Mutations in a nanobody modelled against a Streptomyces DUF317 protein

A glutamate, set on a strand near several aromatic side chains, marked the site on the DUF317 domain-containing protein from Streptomyces where a 126-residue nanobody was modelled. All structures and outcomes came from computational prediction, and none was confirmed by experiment.

Target sequence: MPSLDLPTTATAAEIITAALAERDITAEFMDEPLIGAGTNTWLDISSDQTATDVDYSRPYVSLYVYTEQTDDASVDRPIESRFDSWRVVVGDGTGRERLAFTAPAPEVDPVVEYIANWLTAPQN

Starting nanobody sequence: QVQLVESGGGLVQAGGSLRLSCAASGRTISDLNMGWFRQAQGKEREFVATIDPILGITYYTNSVKGRFTISRDDATNTVYLQMNSLKPEDTAIYYCAARESVGPRGLVSPDFYDYWGQGTQVTVSS

Predicted starting complex, target first:
């Protein structure tokens, strides 16, 4: 069991950032305003863990929760349904991205394990 | 190289429905994130909807959620936008677009879409 206790109102970003930090992995919170209303939010994880900002010309992970009930993607809200899912997108630095891994949103550990393994594996 | 051609636009009264189609050629769309944008007269092109190529997960701008549905048929290389409960504010040229990227960055930005159609006019009268 993790030793860290997070409030039940913790956002998806707060939960997974804490779990990644247990593995010495840093993630950068990103947002992008949408036309009309709302904000697209996600986490970026650089293949260069010493960088202060994600360099999209190098390999990276973009990570967010998809909420099926509201048909919406974010990390700035609590996980409220077991039907929400984490989406792990990998960018290769050339402008190409792929959906590399998904997991049910309550299952944080498989996502952290995927990212930890990705950081130590040859990038493709 | 992908060519995208929209069809299905027209004049419709408020509360009505239209279905837009986007026929793709030159390349299959099976590994592309497909989207719809629109541009009203005097305004910048704005994001409407996107559908990813792997899980079919969709994302919509807030003003069309519950009214518009994006779908794809990879076997016919076609993307659709079903538009219900249309409002005069939906009047615009609608563009089909495709991107190689599937992530959240630049999702709503025209600059991140690699391929574009010529557009189809939708006019919603009051």
């Amino acid at each position: 069991m993790p030793s860290l206790d997070l409030p039940t109102t913790a956002t998806a970003a707060e939960i997974i950032t804490a779990a990644l930090a247990e593995r010495d992995i840093t993630a950068e919170f990103m947002d992008e305003p949408l036309i009309g209303a709302g904000t697209n939010t996600w986490l970026d994880i650089s293949s260069d863990q010493t960088a202060t900002d994600v360099d999209y010309s190098r390999p990276y992970v973009s990570l967010y929760v998809y909420t099926e009930q509201t048909d919406d993607a974010s990390v700035d809200r609590p996980i409220e349904s077991r039907f929400d899912s984490w989406r792990v997108v990998v960018g290769d630095g050339t402008g190409r991205e792929r959906l590399a891994f998904t997991a049910p949103a309550p299952e944080v550990d498989p996502v952290v394990e995927y990212i930890a393994n990705w950081l130590t594996a040859p990038q493709n | 190289q992908v060519q995208l051609v929209e069809s299905g636009g027209g004049l419709v009264q408020a509360g009505g429905s239209l279905r837009l189609s986007c026929a793709a050629s030159g390349r299959t769309i099976s590994d592309l994130n497909m989207g719809w944008f629109r541009q009203a007269q005097g305004k910048e092109r704005e994001f409407v909807a996107t559908i990813d190529p792997i899980l079919g997960i969709t994302y919509y701008t807030n003003s069309v959620k519950g009214r518009f549905t994006i779908s794809r048929d990879d076997a016919t290389n076609t993307v659709y936008l079903q538009m219900n409960s249309l409002k005069p504010e939906d009047t615009a040229i609608y563009y089909c677009a495709a991107r190689e990227s599937v992530g959240p960055r630049g999702l709503v930005s025209p600059d991140f879409y690699d391929y574009w159609g010529q557009g189809t006019q939708v006019t919603v009268s009051s």

Residues were numbered sequentially along each chain, not by an antibody scheme. In the starting model, the nanobody's CDR3 loop hydrogen-bonded to that glutamate, target E97, through S101 and the backbones of V102 and G103, while P104 rested against target W42, S62 and Y64. CDR2 reached target Y66, D71 and L99. Each round mutated the incumbent, the best nanobody so far, and was judged against it.

The first round tested S101→A + R105→L in CDR3, and computed binding went down sharply. S101 had hydrogen-bonded to target E97, and R105 had lain against target W42 and Y56. The variant could not be placed reliably. Alanine lacks the hydroxyl and leucine lacks arginine's reach and charge, so either loss may have mattered.

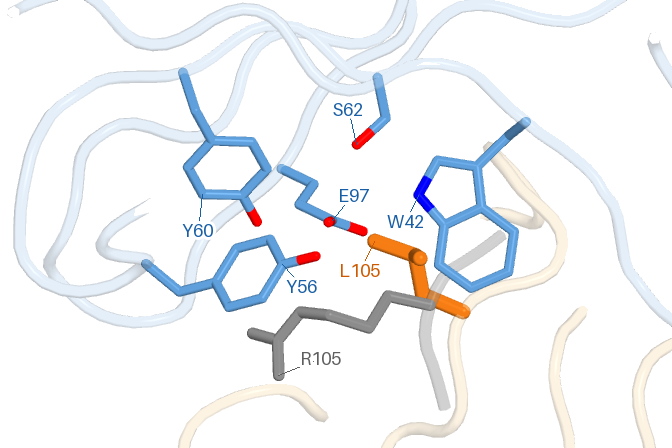
R105→L near target W42, Y56 and E97, with the old side chain in gray, the new one in orange and target residues in blue. Only one of the repeated predictions is pictured each time, with dashes for its possible hydrogen bonds; some don't hold up in repeat predictions, and the text doesn't count them.

T58→P in CDR2 left predicted binding about level. Threonine's hydrogen bond to target D71 gave way to a glancing contact with Y66 and D71, and binder L55 came off target L99. That hydrogen bond appeared dispensable, and the starting design remained the incumbent.

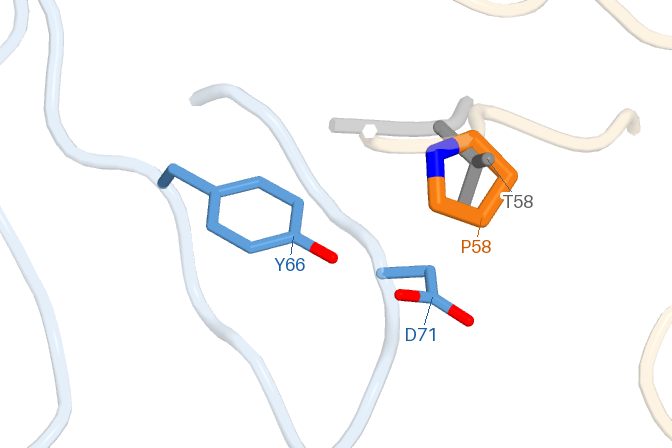
T58→P beside target Y66 and D71.

D52→E + L55→V, both in CDR2, made no appreciable difference to computed binding and were not kept. D52 had no consistent partner, and the longer glutamate only grazed target Y64 and L99. The shorter valine kept just a trace of leucine's contact with L99, suggesting that this packing contributed little.

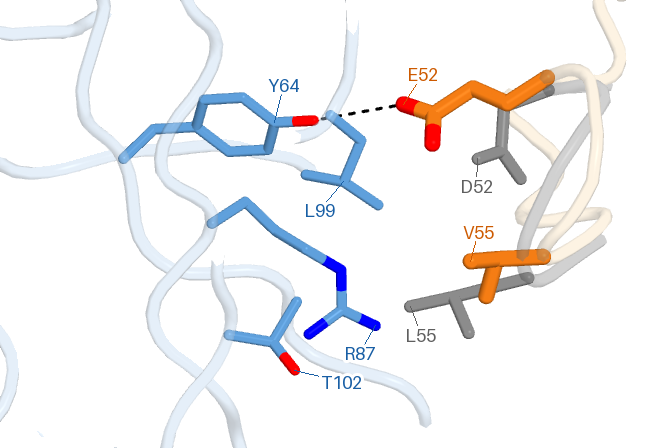
L55→V and D52→E near target Y64, R87 and L99.

The next round paired D52→K in CDR2 with S101→G in CDR3 and was predicted to impair binding. No dependable arrangement of the complex emerged. The pair reversed a charge at a position without a regular partner and removed the hydroxyl that bonded to target E97; the two effects could not be separated.

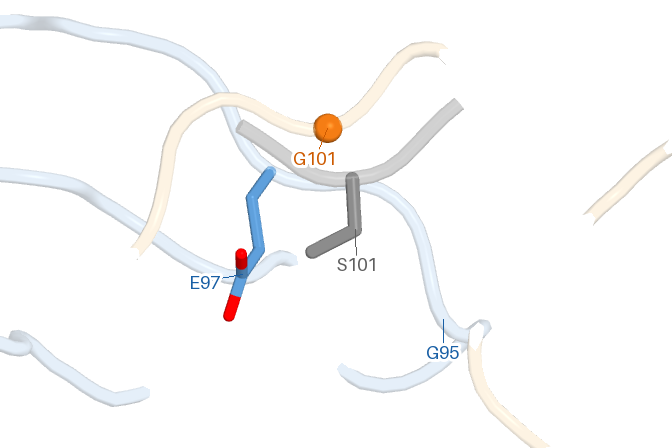
S101→G beside target G95 and E97.

I54→D + T58→R in CDR2 was predicted to stabilize the complex and became the incumbent. Isoleucine's packing on target L99 and threonine's hydrogen bond to target D71 both dwindled to marginal contacts. Elsewhere, binder E100 gained a backbone-to-backbone hydrogen bond with target E97, while contacts with target A37, S62 and D72 lapsed. These changes did not clearly explain the gain, and neither mutation could be credited alone.

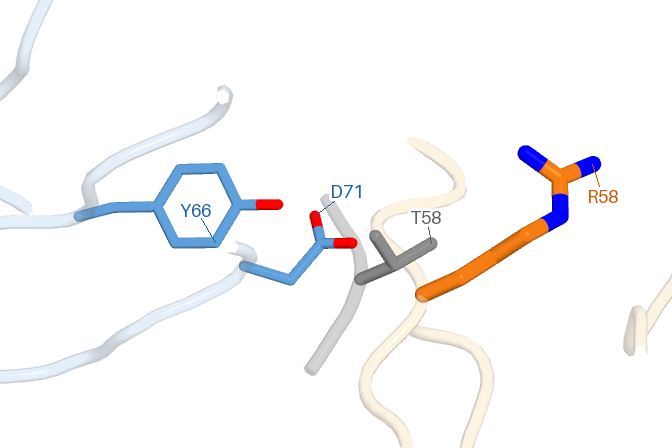
T58→R beside target Y66 and D71.

With D52→N in CDR2 and G103→N + V108→M in CDR3, computed binding went down steeply. Previously, the G103 backbone had bonded to target E97 and V108 had leaned on target L34. The variant had no trustworthy placement, so the cause could not be traced to one position, and the incumbent stood.

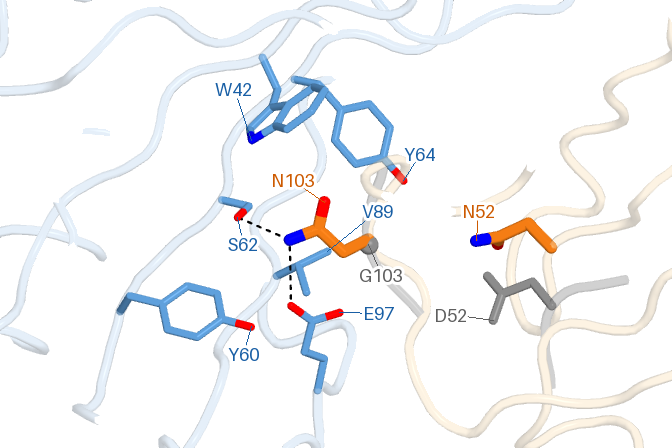
G103→N and D52→N near target S62, Y64 and E97.

D52→N + L107→K + V108→M, spanning CDR2 and CDR3, was predicted to boost binding greatly, and all three were carried forward. N52 hydrogen-bonded to target D71, where aspartate had found no partner. K107, replacing a leucine that only brushed target E32 and N40, formed a salt bridge with D71 and a hydrogen bond to its backbone. M108 extended valine's contact with target L34 to I35.

The nanobody also shifted, bringing its L55 and I57 onto the target's E68–T70 loop, while I57 left target Y66 and the E100 backbone bond disappeared. Removing a negative charge and adding a positive one plausibly suited the acidic D71, although this round did not separate the three contributions.

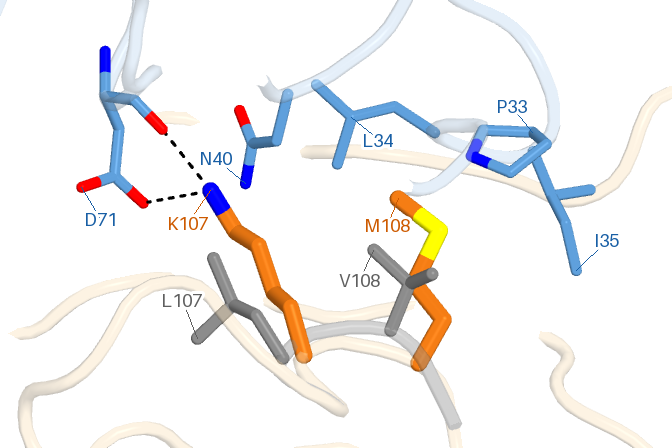
L107→K and V108→M near target L34, I35 and D71.

I57→Y in CDR2 + G103→Y in CDR3 was predicted to destabilize the complex severely. I57 had nestled against target Q69, T70 and D71, and the G103 backbone had bonded to target E97. The model no longer settled on a position for the nanobody, perhaps because one or both aromatic rings did not fit.

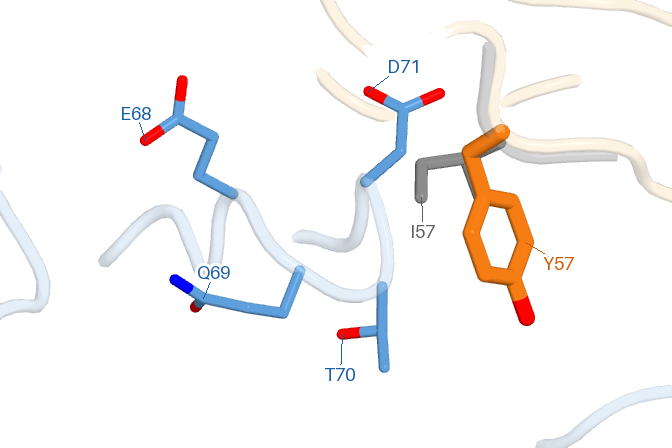
I57→Y near target Q69, T70 and D71, with the variant laid onto the earlier design's pose.

The following round combined N52→H in CDR2 with G103→R + G106→Y in CDR3, and computed binding went far down. These positions had hydrogen-bonded to target D71, E97 and E32, respectively, the two glycines through their backbones. The variant's placement was uncertain. Large side chains in place of glycine may have crowded the loop or changed its shape.

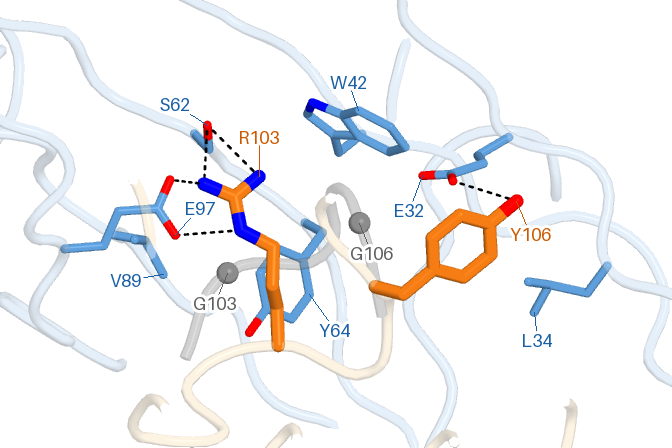
G103→R and G106→Y near target E32, W42 and E97.

G103→M, alone in CDR3, was predicted to diminish binding markedly. Where glycine had offered a backbone hydrogen bond to target E97, methionine gave no credible complex. A long, nonpolar side chain appeared poorly suited to the space beside that carboxylate.

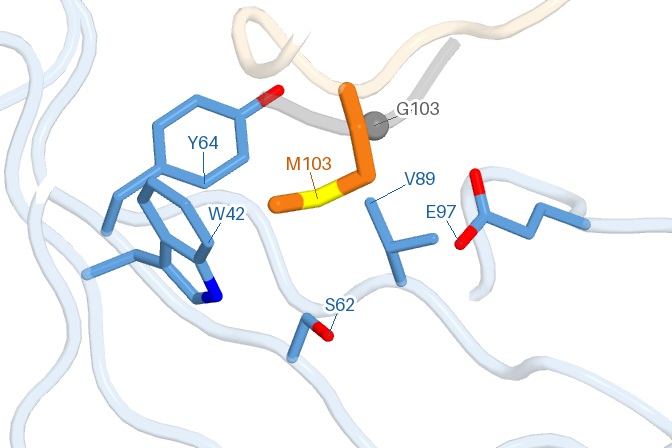
G103→M among target W42, S62, Y64, V89 and E97.

For S101→A + R105→D + G106→F in CDR3, the prediction was heavily impaired binding. The old residues had engaged target E97, W42 and Y56, and E32, respectively, and the new ones yielded no reliable model. A lost hydroxyl, a negative charge on an acidic surface and a ring in place of glycine were all possible causes.

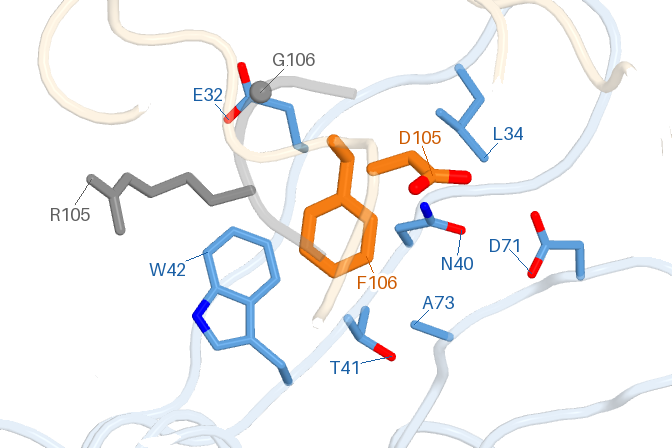
G106→F and R105→D near target E32, N40 and W42.

V102→Y + M108→Y in CDR3 sent computed binding down by a wide margin. Y102 retained the backbone bond to target Y64 and the contact with L99, but lost valine's packing on V89 and R98. Y108 touched target L34 and I35 as methionine had. Binder I57 and Y59 also lost contacts, suggesting that the added bulk disturbed the fit as far away as CDR2.

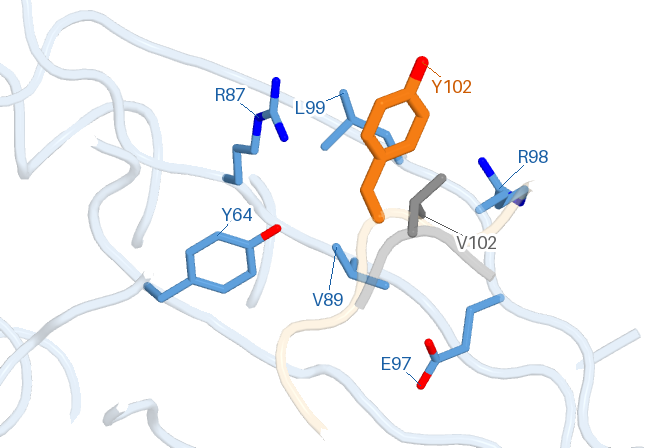
V102→Y near target Y64, V89, R98 and L99.

S101→G, as a single CDR3 mutation, was predicted to destabilize the complex substantially. Serine's hydrogen bond to target E97 was reduced to a faint contact, and binder Y59 came away from target L34. This round isolated the serine and pointed to its hydroxyl as an anchor, consistent with every earlier variant that lacked it, though glycine may also have loosened the loop.

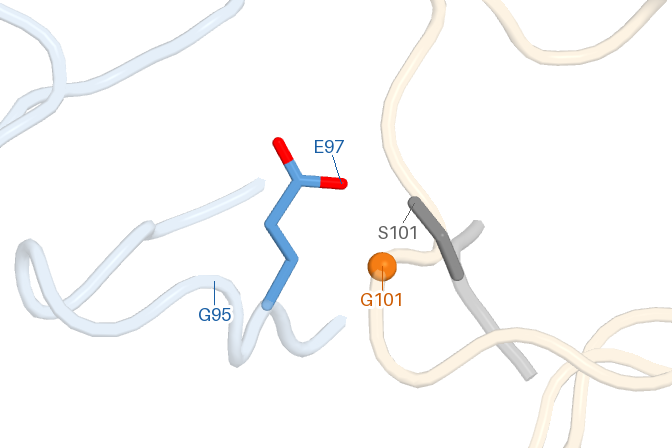
S101→G next to target G95 and E97.

G103→N, on its own in CDR3, was predicted to improve binding and became the incumbent. In place of glycine's backbone bond to target E97, asparagine hydrogen-bonded to both S62 and E97 and packed against V89 and E97. Its compact, polar amide seemed to suit a space that methionine had not. In CDR2, binder Y59 gave up target L34 and T70 for a hydrogen bond to D71, and L55 took over the contact with target Q69 from I57.

The earlier D52→N + G103→N + V108→M variant differed from this design only in having leucine at 107. Its much weaker predicted binding implied that lysine there was decisive in this background.

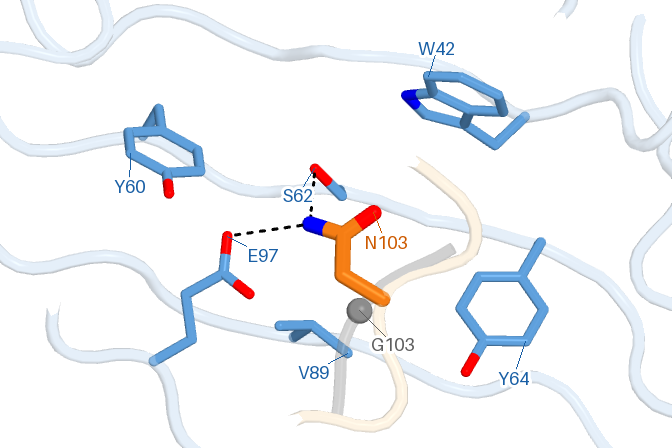
G103→N among target S62, Y64, V89 and E97.

K107→Y in CDR3 was predicted to diminish binding drastically. Lysine had lain along target L34 and formed a salt bridge with D71, whereas the tyrosine variant could not be positioned with any certainty. Like leucine, tyrosine offered a nonpolar surface but no positive charge, which suggested that the charge was what counted.

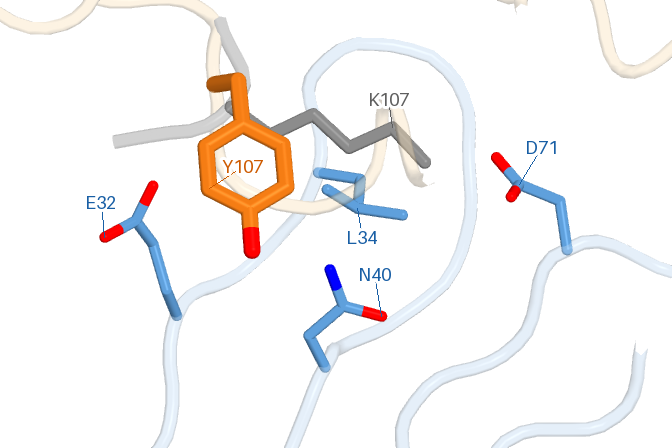
K107→Y near target L34 and D71, with the variant laid onto the earlier design's pose.

N52→G + L55→I in CDR2 was predicted to impair binding strongly. Glycine kept none of asparagine's hold on target D71, and I55 lay against target L99 rather than E68 and Q69. The nanobody moved, losing the hydrogen bond from its Y59 to D71 and the salt bridge from its R105 to target E97. Loss of the amide, the branching of isoleucine, or both may have driven the shift.

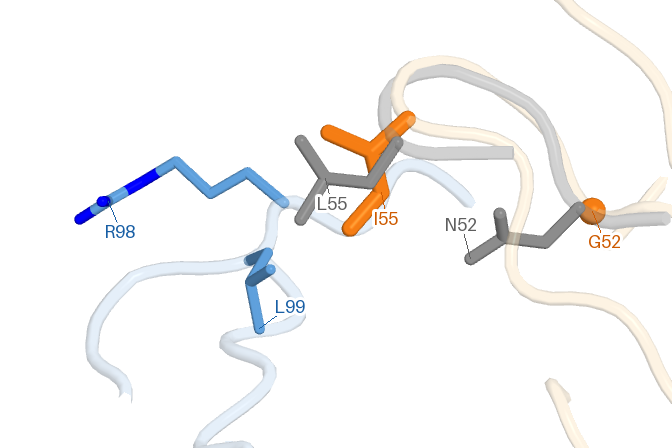
L55→I and N52→G with target R98 and L99, the old binder being laid onto the new pose.

The best design overall carried D52→N + I54→D + T58→R + G103→N + L107→K + V108→M. Its computed binding was far above that of the starting nanobody, and its interface was predicted with confidence.

Final nanobody sequence: QVQLVESGGGLVQAGGSLRLSCAASGRTISDLNMGWFRQAQGKEREFVATINPDLGIRYYTNSVKGRFTISRDDATNTVYLQMNSLKPEDTAIYYCAARESVNPRGKMSPDFYDYWGQGTQVTVSS

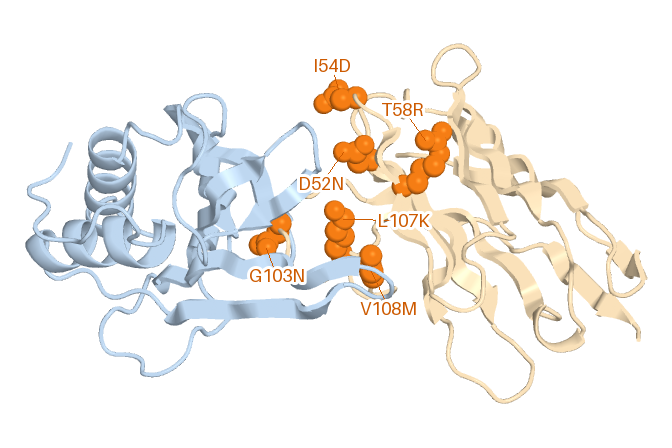
The whole final complex, with the target in pale blue, the nanobody in pale orange and side chains that differ from the start as orange spheres.

The predictions favored polar and positive partners for two acidic target residues. E97 took a hydroxyl from binder S101, a compact amide from N103 and a salt bridge from R105. D71 took a salt bridge from K107 and hydrogen bonds from N52 and Y59. Around these, the models favored nonpolar packing, with binder P104 against target W42 and Y64, V102 on L99, M108 on L34 and I35, and L55 and I57 along the loop from E68 to D71. The backbone of binder G106 bonded to target E32.

The predictions argued against glycine at binder position 101, methionine at 103 and an uncharged residue at 107. Larger residues at 57, 102 and 106, tyrosine at 108 and replacements for R105 or N52 also fared poorly, but only in combinations. Position 58 appeared tolerant, and binder D54 remained close to the like-charged target E68, a possible liability.